Redesigning a minibinder against a stress responsive barrel protein

The starting design was an 88-residue minibinder modelled against a stress responsive alpha/beta barrel protein from Actinomycetes, or possibly one domain of it. All structures and effects on binding described here were computed from predictions of the interface, and none was measured.

Target sequence: MAVRHVFVWRVASGSSQEKIVGILNELPGKLPVIKGWSVGSHQGDTGENGAPWDGALITDFDSWTDLDRYSNDPFHLEVVEKLLPMFADRAVVDFEIGDL

Starting binder sequence: SLFAEILERSGAHIEDGNPTYGAFLEDLDGNIWLVAFTEYEDGTWEIRSREFGSEEPFEIVASDLTLEEVDEYLEENYLRRNDDIPSV

The binder lay along a largely helical stretch of the target, from Asp68 to Leu84. At one end, binder Arg9 formed a salt bridge with target Asp68, and binder Ser10 and Arg81 hydrogen bonded to target Asn72. In the middle, the binder's strands set Phe24 and Leu34 against target Leu77, and Arg50 against target Glu78 and Glu81. The binder's tail ended in Val88, nestled among target Phe7, Leu24, His76, Val80 and Phe87. Each round made changes to the baseline, the best design up to that point, and was compared with it.

The first round put lysine in place of Phe24, methionine in place of Leu34 and leucine in place of Ser87. This design was predicted to bind much more weakly and was dropped. No reliable bound arrangement emerged, so its contacts could not be read, though a charged lysine may have been a poor partner for the target's hydrophobic Leu77.

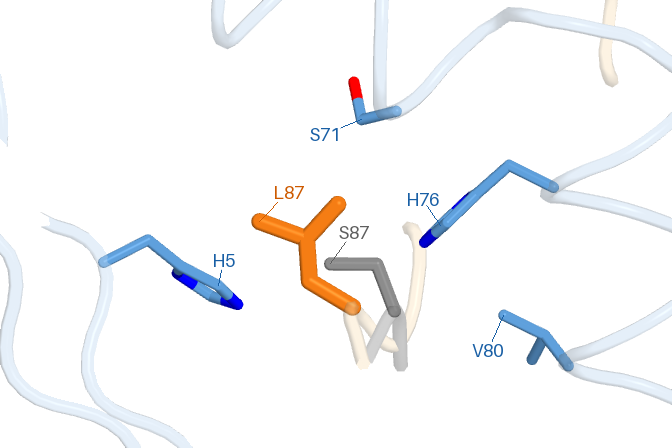
Leucine in place of binder Ser87 near target His5, Ser71, His76 and Val80, with the old side chain gray, the new one orange and target residues blue. The close-ups each come from a single predicted structure, whose polar contacts are dashed; the text goes by what most predictions agree on, which may be fewer bonds.

Round two tried tryptophan in place of Glu8 and tyrosine in place of Ala12, which were predicted to impair binding severely. Neither large ring found a real foothold on the target. Although binder His13 gained hydrogen bonds to target Asp73, binder Arg9 lost its salt bridge. The baseline stayed.

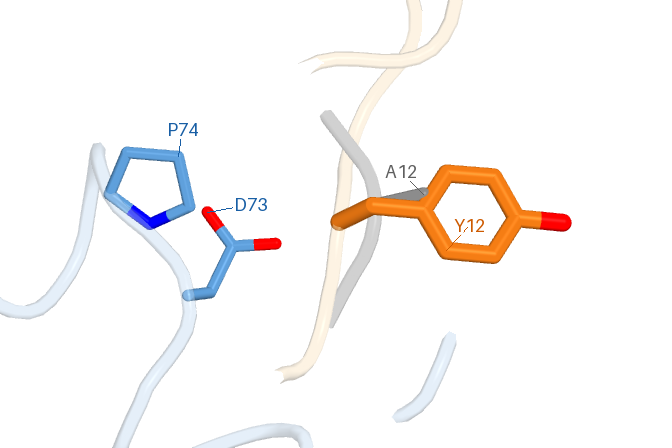
Tyrosine in place of binder Ala12, with target Asp73 and Pro74.

With glutamine in place of Glu8 and alanine in place of Arg81, round three was predicted to bind more weakly and was set aside. Alanine could not supply arginine's hydrogen bond to target Asn72, and the binder's Arg9 salt bridge also disappeared. Either loss could have mattered.

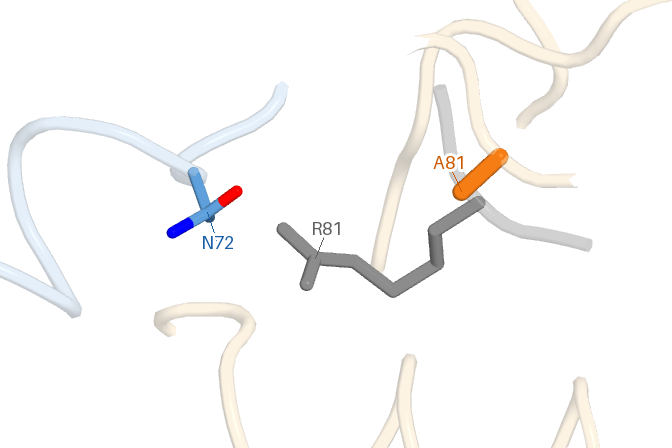
Alanine in place of binder Arg81, with target Asn72.

Round four introduced methionine in place of Ala12 and alanine in place of Pro86. Predicted binding weakened, and neither was kept. Methionine only grazed target Asp73, as alanine had. Proline had rested on target Leu84 and Arg90, but its replacement reached only Arg90, perhaps leaving the tail less well seated.

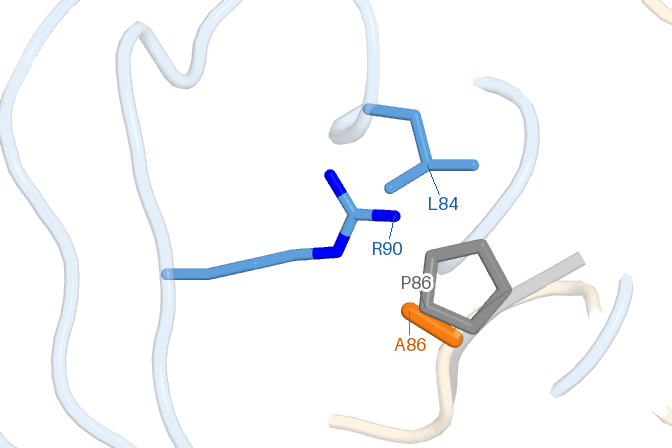
Alanine in place of binder Pro86, with target Leu84 and Arg90.

Histidine in place of Tyr21 and valine in place of Glu51, in round five, were predicted to impair binding and were discarded. Old and new residues alike merely brushed target Pro74 and Glu81, respectively, so the contacts did not explain the result.

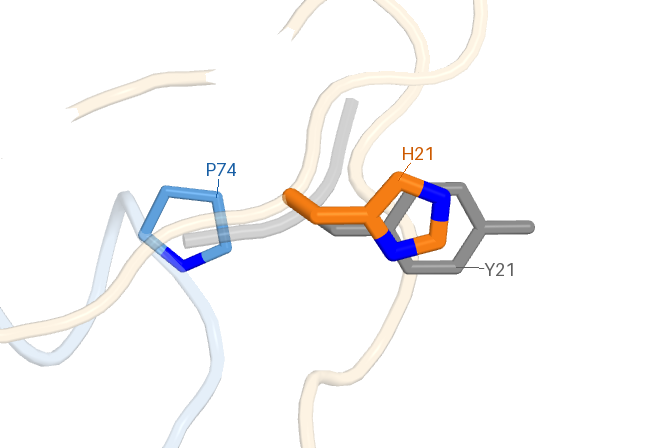
Histidine in place of binder Tyr21, with target Pro74.

Round six combined valine in place of Gly22, histidine in place of Phe58 and glutamine in place of Ser87. The prediction was for far weaker binding, and the baseline held. Gly22 had lain close to target Asn72, Pro74 and Leu77, so a branched side chain may have lacked room there, but the modelled complex was too uncertain to tell.

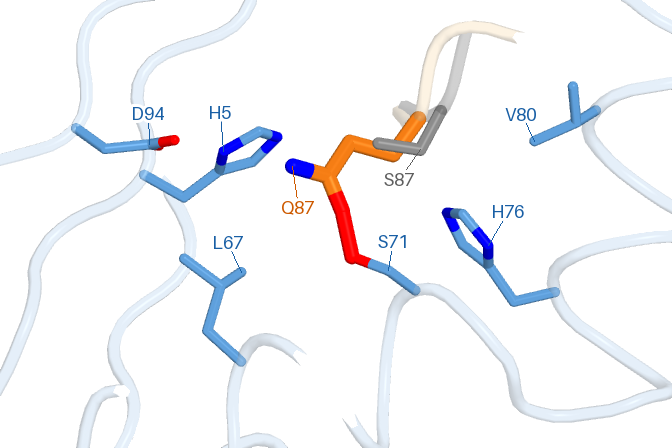
Glutamine in place of binder Ser87, with target His5, Leu67, Ser71, His76, Val80 and Asp94.

Round seven used isoleucine in place of Glu51, serine in place of Phe52 and leucine in place of Val88. It was predicted to bind much more weakly and was rejected. Serine traded the ring's packing on target Glu81 for a hydrogen bond. Leucine still reached the hydrophobic pocket, but lost valine's backbone hydrogen bonds to target His5 and Tyr70, suggesting that the longer side chain displaced the tail.

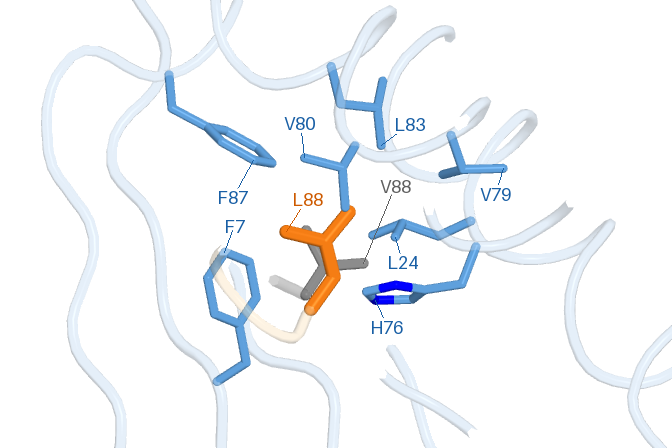
Leucine in place of binder Val88, with target Phe7, Leu24, His76, Val79, Val80, Leu83 and Phe87.

In round eight, glutamate in place of Tyr21 and isoleucine in place of Pro86 were predicted to impair binding and went no further. Glutamate made only glancing contact, while isoleucine added packing on target Phe7 and Phe87. Elsewhere, binder Arg9, Ser10 and Gly11 lost their original polar links, which new backbone hydrogen bonds to target Asn72 apparently did not offset.

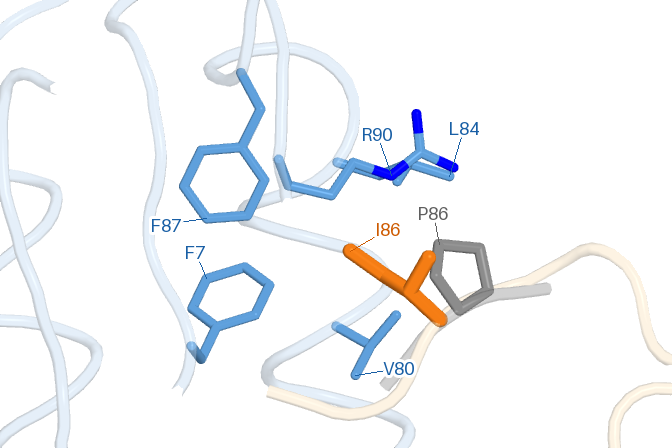
Isoleucine in place of binder Pro86, with target Phe7, Val80, Leu84, Phe87 and Arg90.

Round nine placed tyrosine in place of Phe24 and valine in place of Ala36. The design was predicted to bind more tightly and became the baseline. Tyrosine preserved the ring's packing on target Leu77 and added a hydrogen bond to that residue's backbone, while valine came just within reach of target Pro74. Adding a hydroxyl without sacrificing packing plausibly helped, though neither change was tested alone.

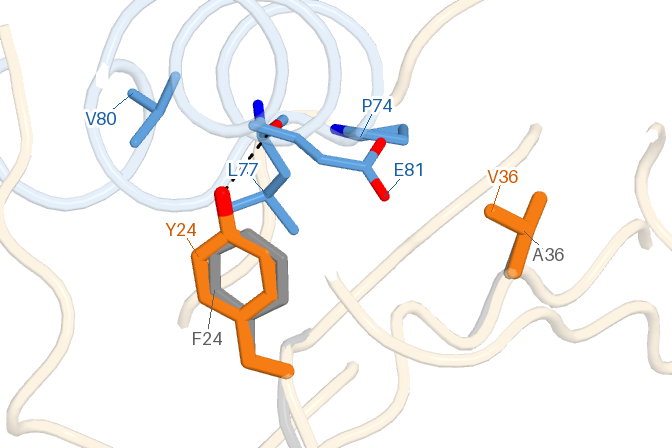
Tyrosine in place of binder Phe24 and valine in place of binder Ala36, with target Pro74, Leu77, Val80 and Glu81.

Round ten brought valine in place of Thr20, lysine in place of Tyr40 and serine in place of Thr66. Together they were predicted to improve binding, and all were carried forward. Valine, shaped like threonine but wholly nonpolar, settled against target Pro74, which threonine had only skimmed. Binder Ala12 also gained packing on target Val33 and a backbone hydrogen bond to target Asp73, though a few contacts elsewhere lapsed. Positions 40 and 66 stayed clear of the target, so any contribution from them was presumably indirect.

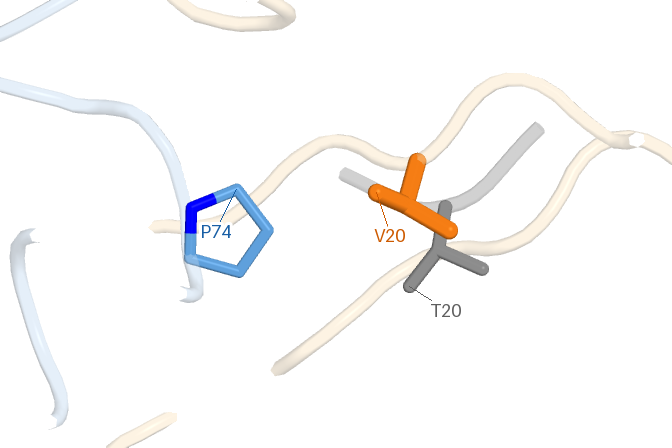
Valine in place of binder Thr20, with target Pro74.

Round eleven tested tyrosine in place of Glu8 and asparagine in place of both Phe58 and Arg81. Weaker binding was predicted, leaving the baseline unchanged. Tyrosine made a backbone hydrogen bond to target Arg69, but the asparagines, probably too short, gave up the packing on target Glu78 and the hydrogen bond to target Asn72. Binder Arg9 lost its salt bridge too.

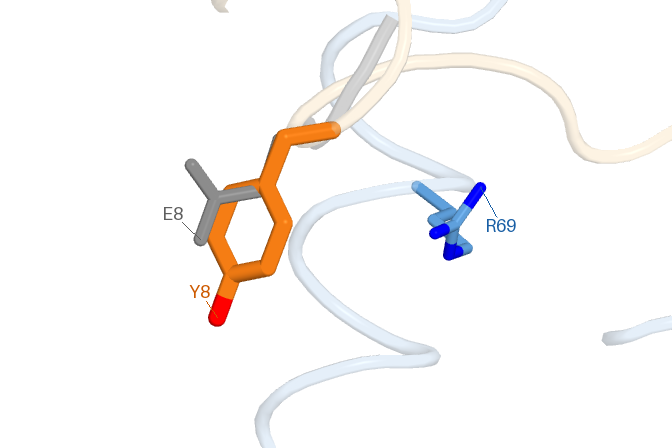
Tyrosine in place of binder Glu8, with target Arg69.

Isoleucine in place of Leu34 and lysine in place of Arg50, in round twelve, were predicted to improve binding and joined the baseline. Isoleucine stayed on target Leu77 while shifting from target Glu78 to Glu81. Arginine had bridged both glutamates, whereas lysine paired with Glu81 alone and packed against it. Binder Phe52 also regained contact with target Leu84. A snugger fit around the target's Glu81 may have outweighed the lost salt bridge.

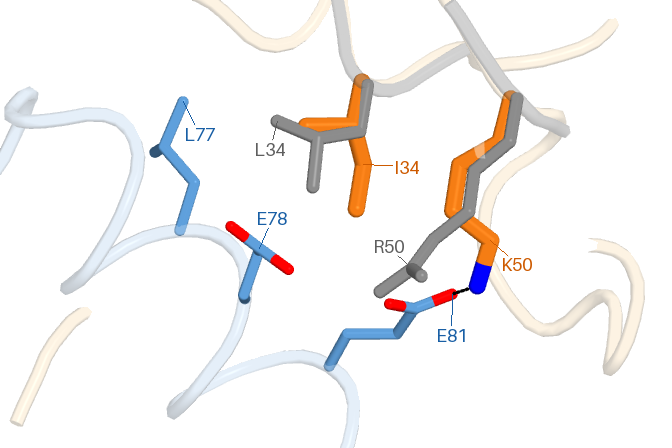
Isoleucine in place of binder Leu34 and lysine in place of binder Arg50, with target Leu77, Glu78 and Glu81.

Round thirteen, with histidine in place of Val20 and tryptophan in place of Tyr24, was predicted to bind far more weakly and was dropped. Histidine scarcely met target Pro74. Tryptophan spread onto target Val80 and Glu81 but lost the hydrogen bond to the backbone of target Leu77. Binder Ala12 also lost its newer contacts, hinting that the bulkier rings disturbed the fit.

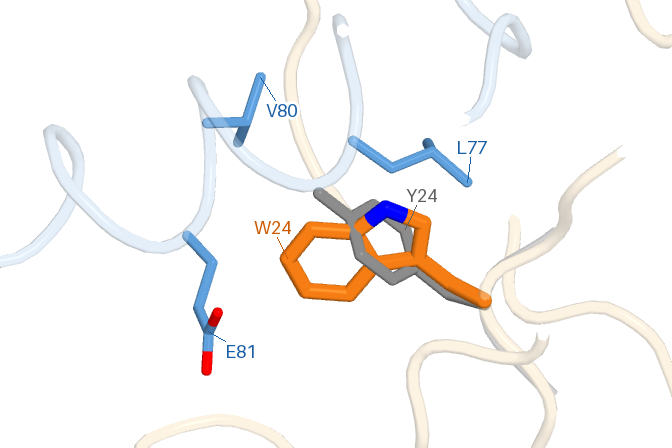
Tryptophan in place of binder Tyr24, with target Leu77, Val80 and Glu81.

Round fourteen put isoleucine in place of Ser10 and threonine in place of Lys50. These were predicted to impair binding greatly and were not kept. Isoleucine lost serine's packing and hydrogen bond at target Asn72, and the short, uncharged threonine could not pair with target Glu81. Removing polar anchors at two separate sites was a likely cause.

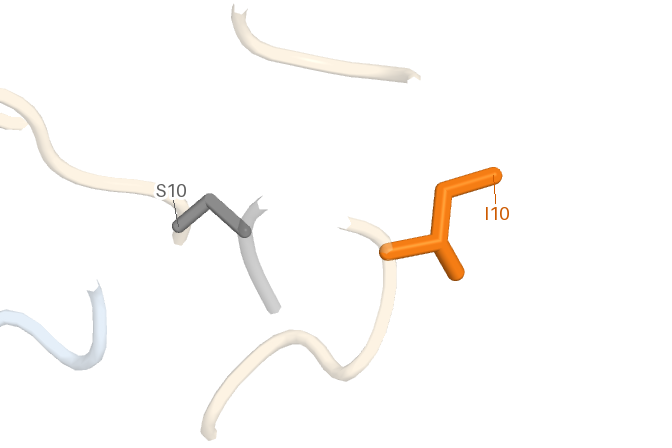
Isoleucine in place of binder Ser10, with the old binder laid onto the new pose and no target residue close enough to draw.

For round fifteen, the changes were tryptophan in place of His13, leucine in place of Arg81 and tyrosine in place of Ser87. Predicted binding fell sharply, and the baseline stood. Histidine had packed on target Lys30 and Leu31 and hydrogen bonded to target Asp73, while tryptophan kept only Lys30. Leucine lost the bond to target Asn72, and binder Arg9 lost its polar links. Tyrosine's new packing and hydrogen bond to target Asp94 seemingly could not compensate.

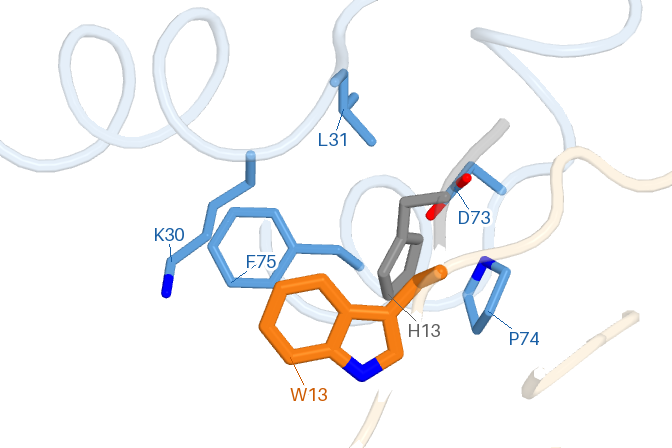
Tryptophan in place of binder His13, with target Lys30, Leu31, Asp73, Pro74 and Phe75.

Round sixteen paired methionine in place of Val20 with valine in place of Ser87. It was predicted to bind more weakly and was set aside. Valine packed on target His5, Tyr70, Ser71 and His76, well beyond serine's light touch. However, methionine largely lost contact with target Pro74, and binder Ala12 came away from target Val33 and Asp73. As with histidine, a larger residue at position 20 appeared to fit poorly.

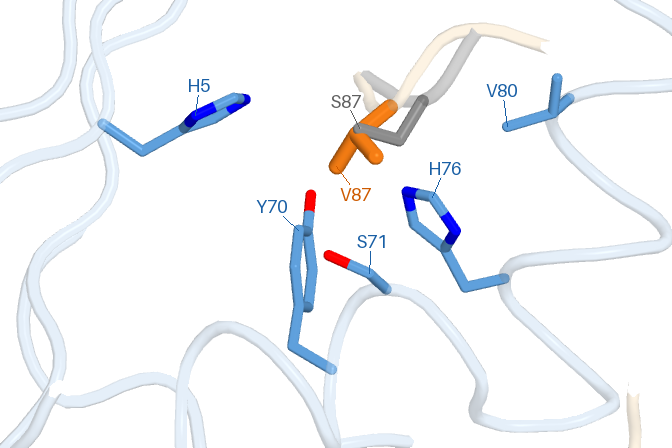
Valine in place of binder Ser87, with target His5, Tyr70, Ser71, His76 and Val80.

Round seventeen tried asparagine in place of Ser10, lysine in place of Glu51 and methionine in place of Pro86. Much weaker binding was predicted, and the changes were discarded. Methionine reached more of the target's hydrophobic surface, and lysine remained peripheral. Binder positions 9 and 10 both lost hydrogen bonds to target Asn72, and binder Val88 stopped packing on target His76, losses that may have outweighed the extra contact.

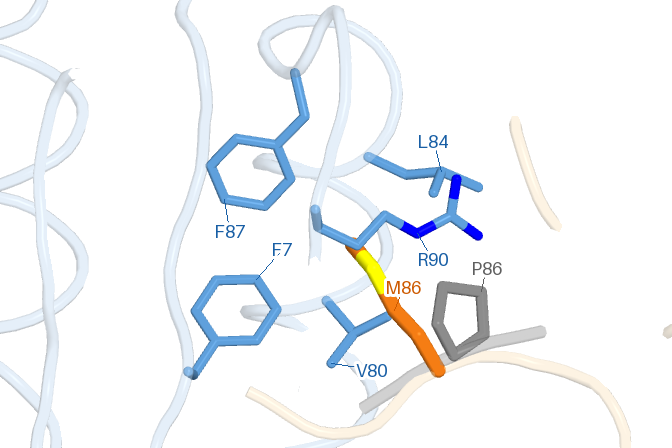
Methionine in place of binder Pro86, with target Phe7, Val80, Leu84, Phe87 and Arg90.

The best design overall came from round twelve. It carried the changes to Val20, Tyr24, Ile34, Val36, Lys40, Lys50 and Ser66, and was predicted to bind much more tightly than the start, with a confidently modelled interface.

Final binder sequence: SLFAEILERSGAHIEDGNPVYGAYLEDLDGNIWIVVFTEKEDGTWEIRSKEFGSEEPFEIVASDLSLEEVDEYLEENYLRRNDDIPSV

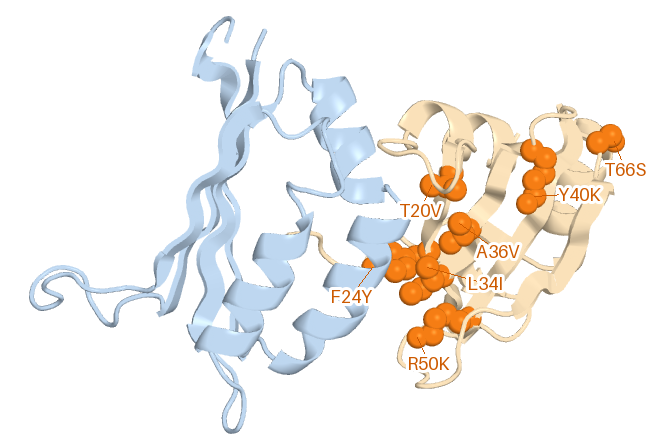
The whole final complex, with the target pale blue, the binder pale orange and side chains that differ from the start as orange spheres.

Changes always came in groups, so preferences at single positions remain inferences. On the binder's strands, the predictions favor compact nonpolar residues at 20 and 36 against target Pro74, and tyrosine at 24 and isoleucine at 34 against target Leu77. They favor a positive charge at 50, as in lysine, beside target Glu81, with Phe52 and Phe58 packing nearby. At the polar end, they favor keeping binder Arg9 for target Asp68, binder Ser10 and Arg81 for target Asn72, and binder Ala12 and His13 for target Asp73. In the tail, they favor Pro86, a small Ser87 and Val88 in the target's hydrophobic pocket. The predictions argue against bulky residues at 12, 13, 20 and 24 beyond those retained, and against gaining extra packing in the tail at the expense of established hydrogen bonds and salt bridges.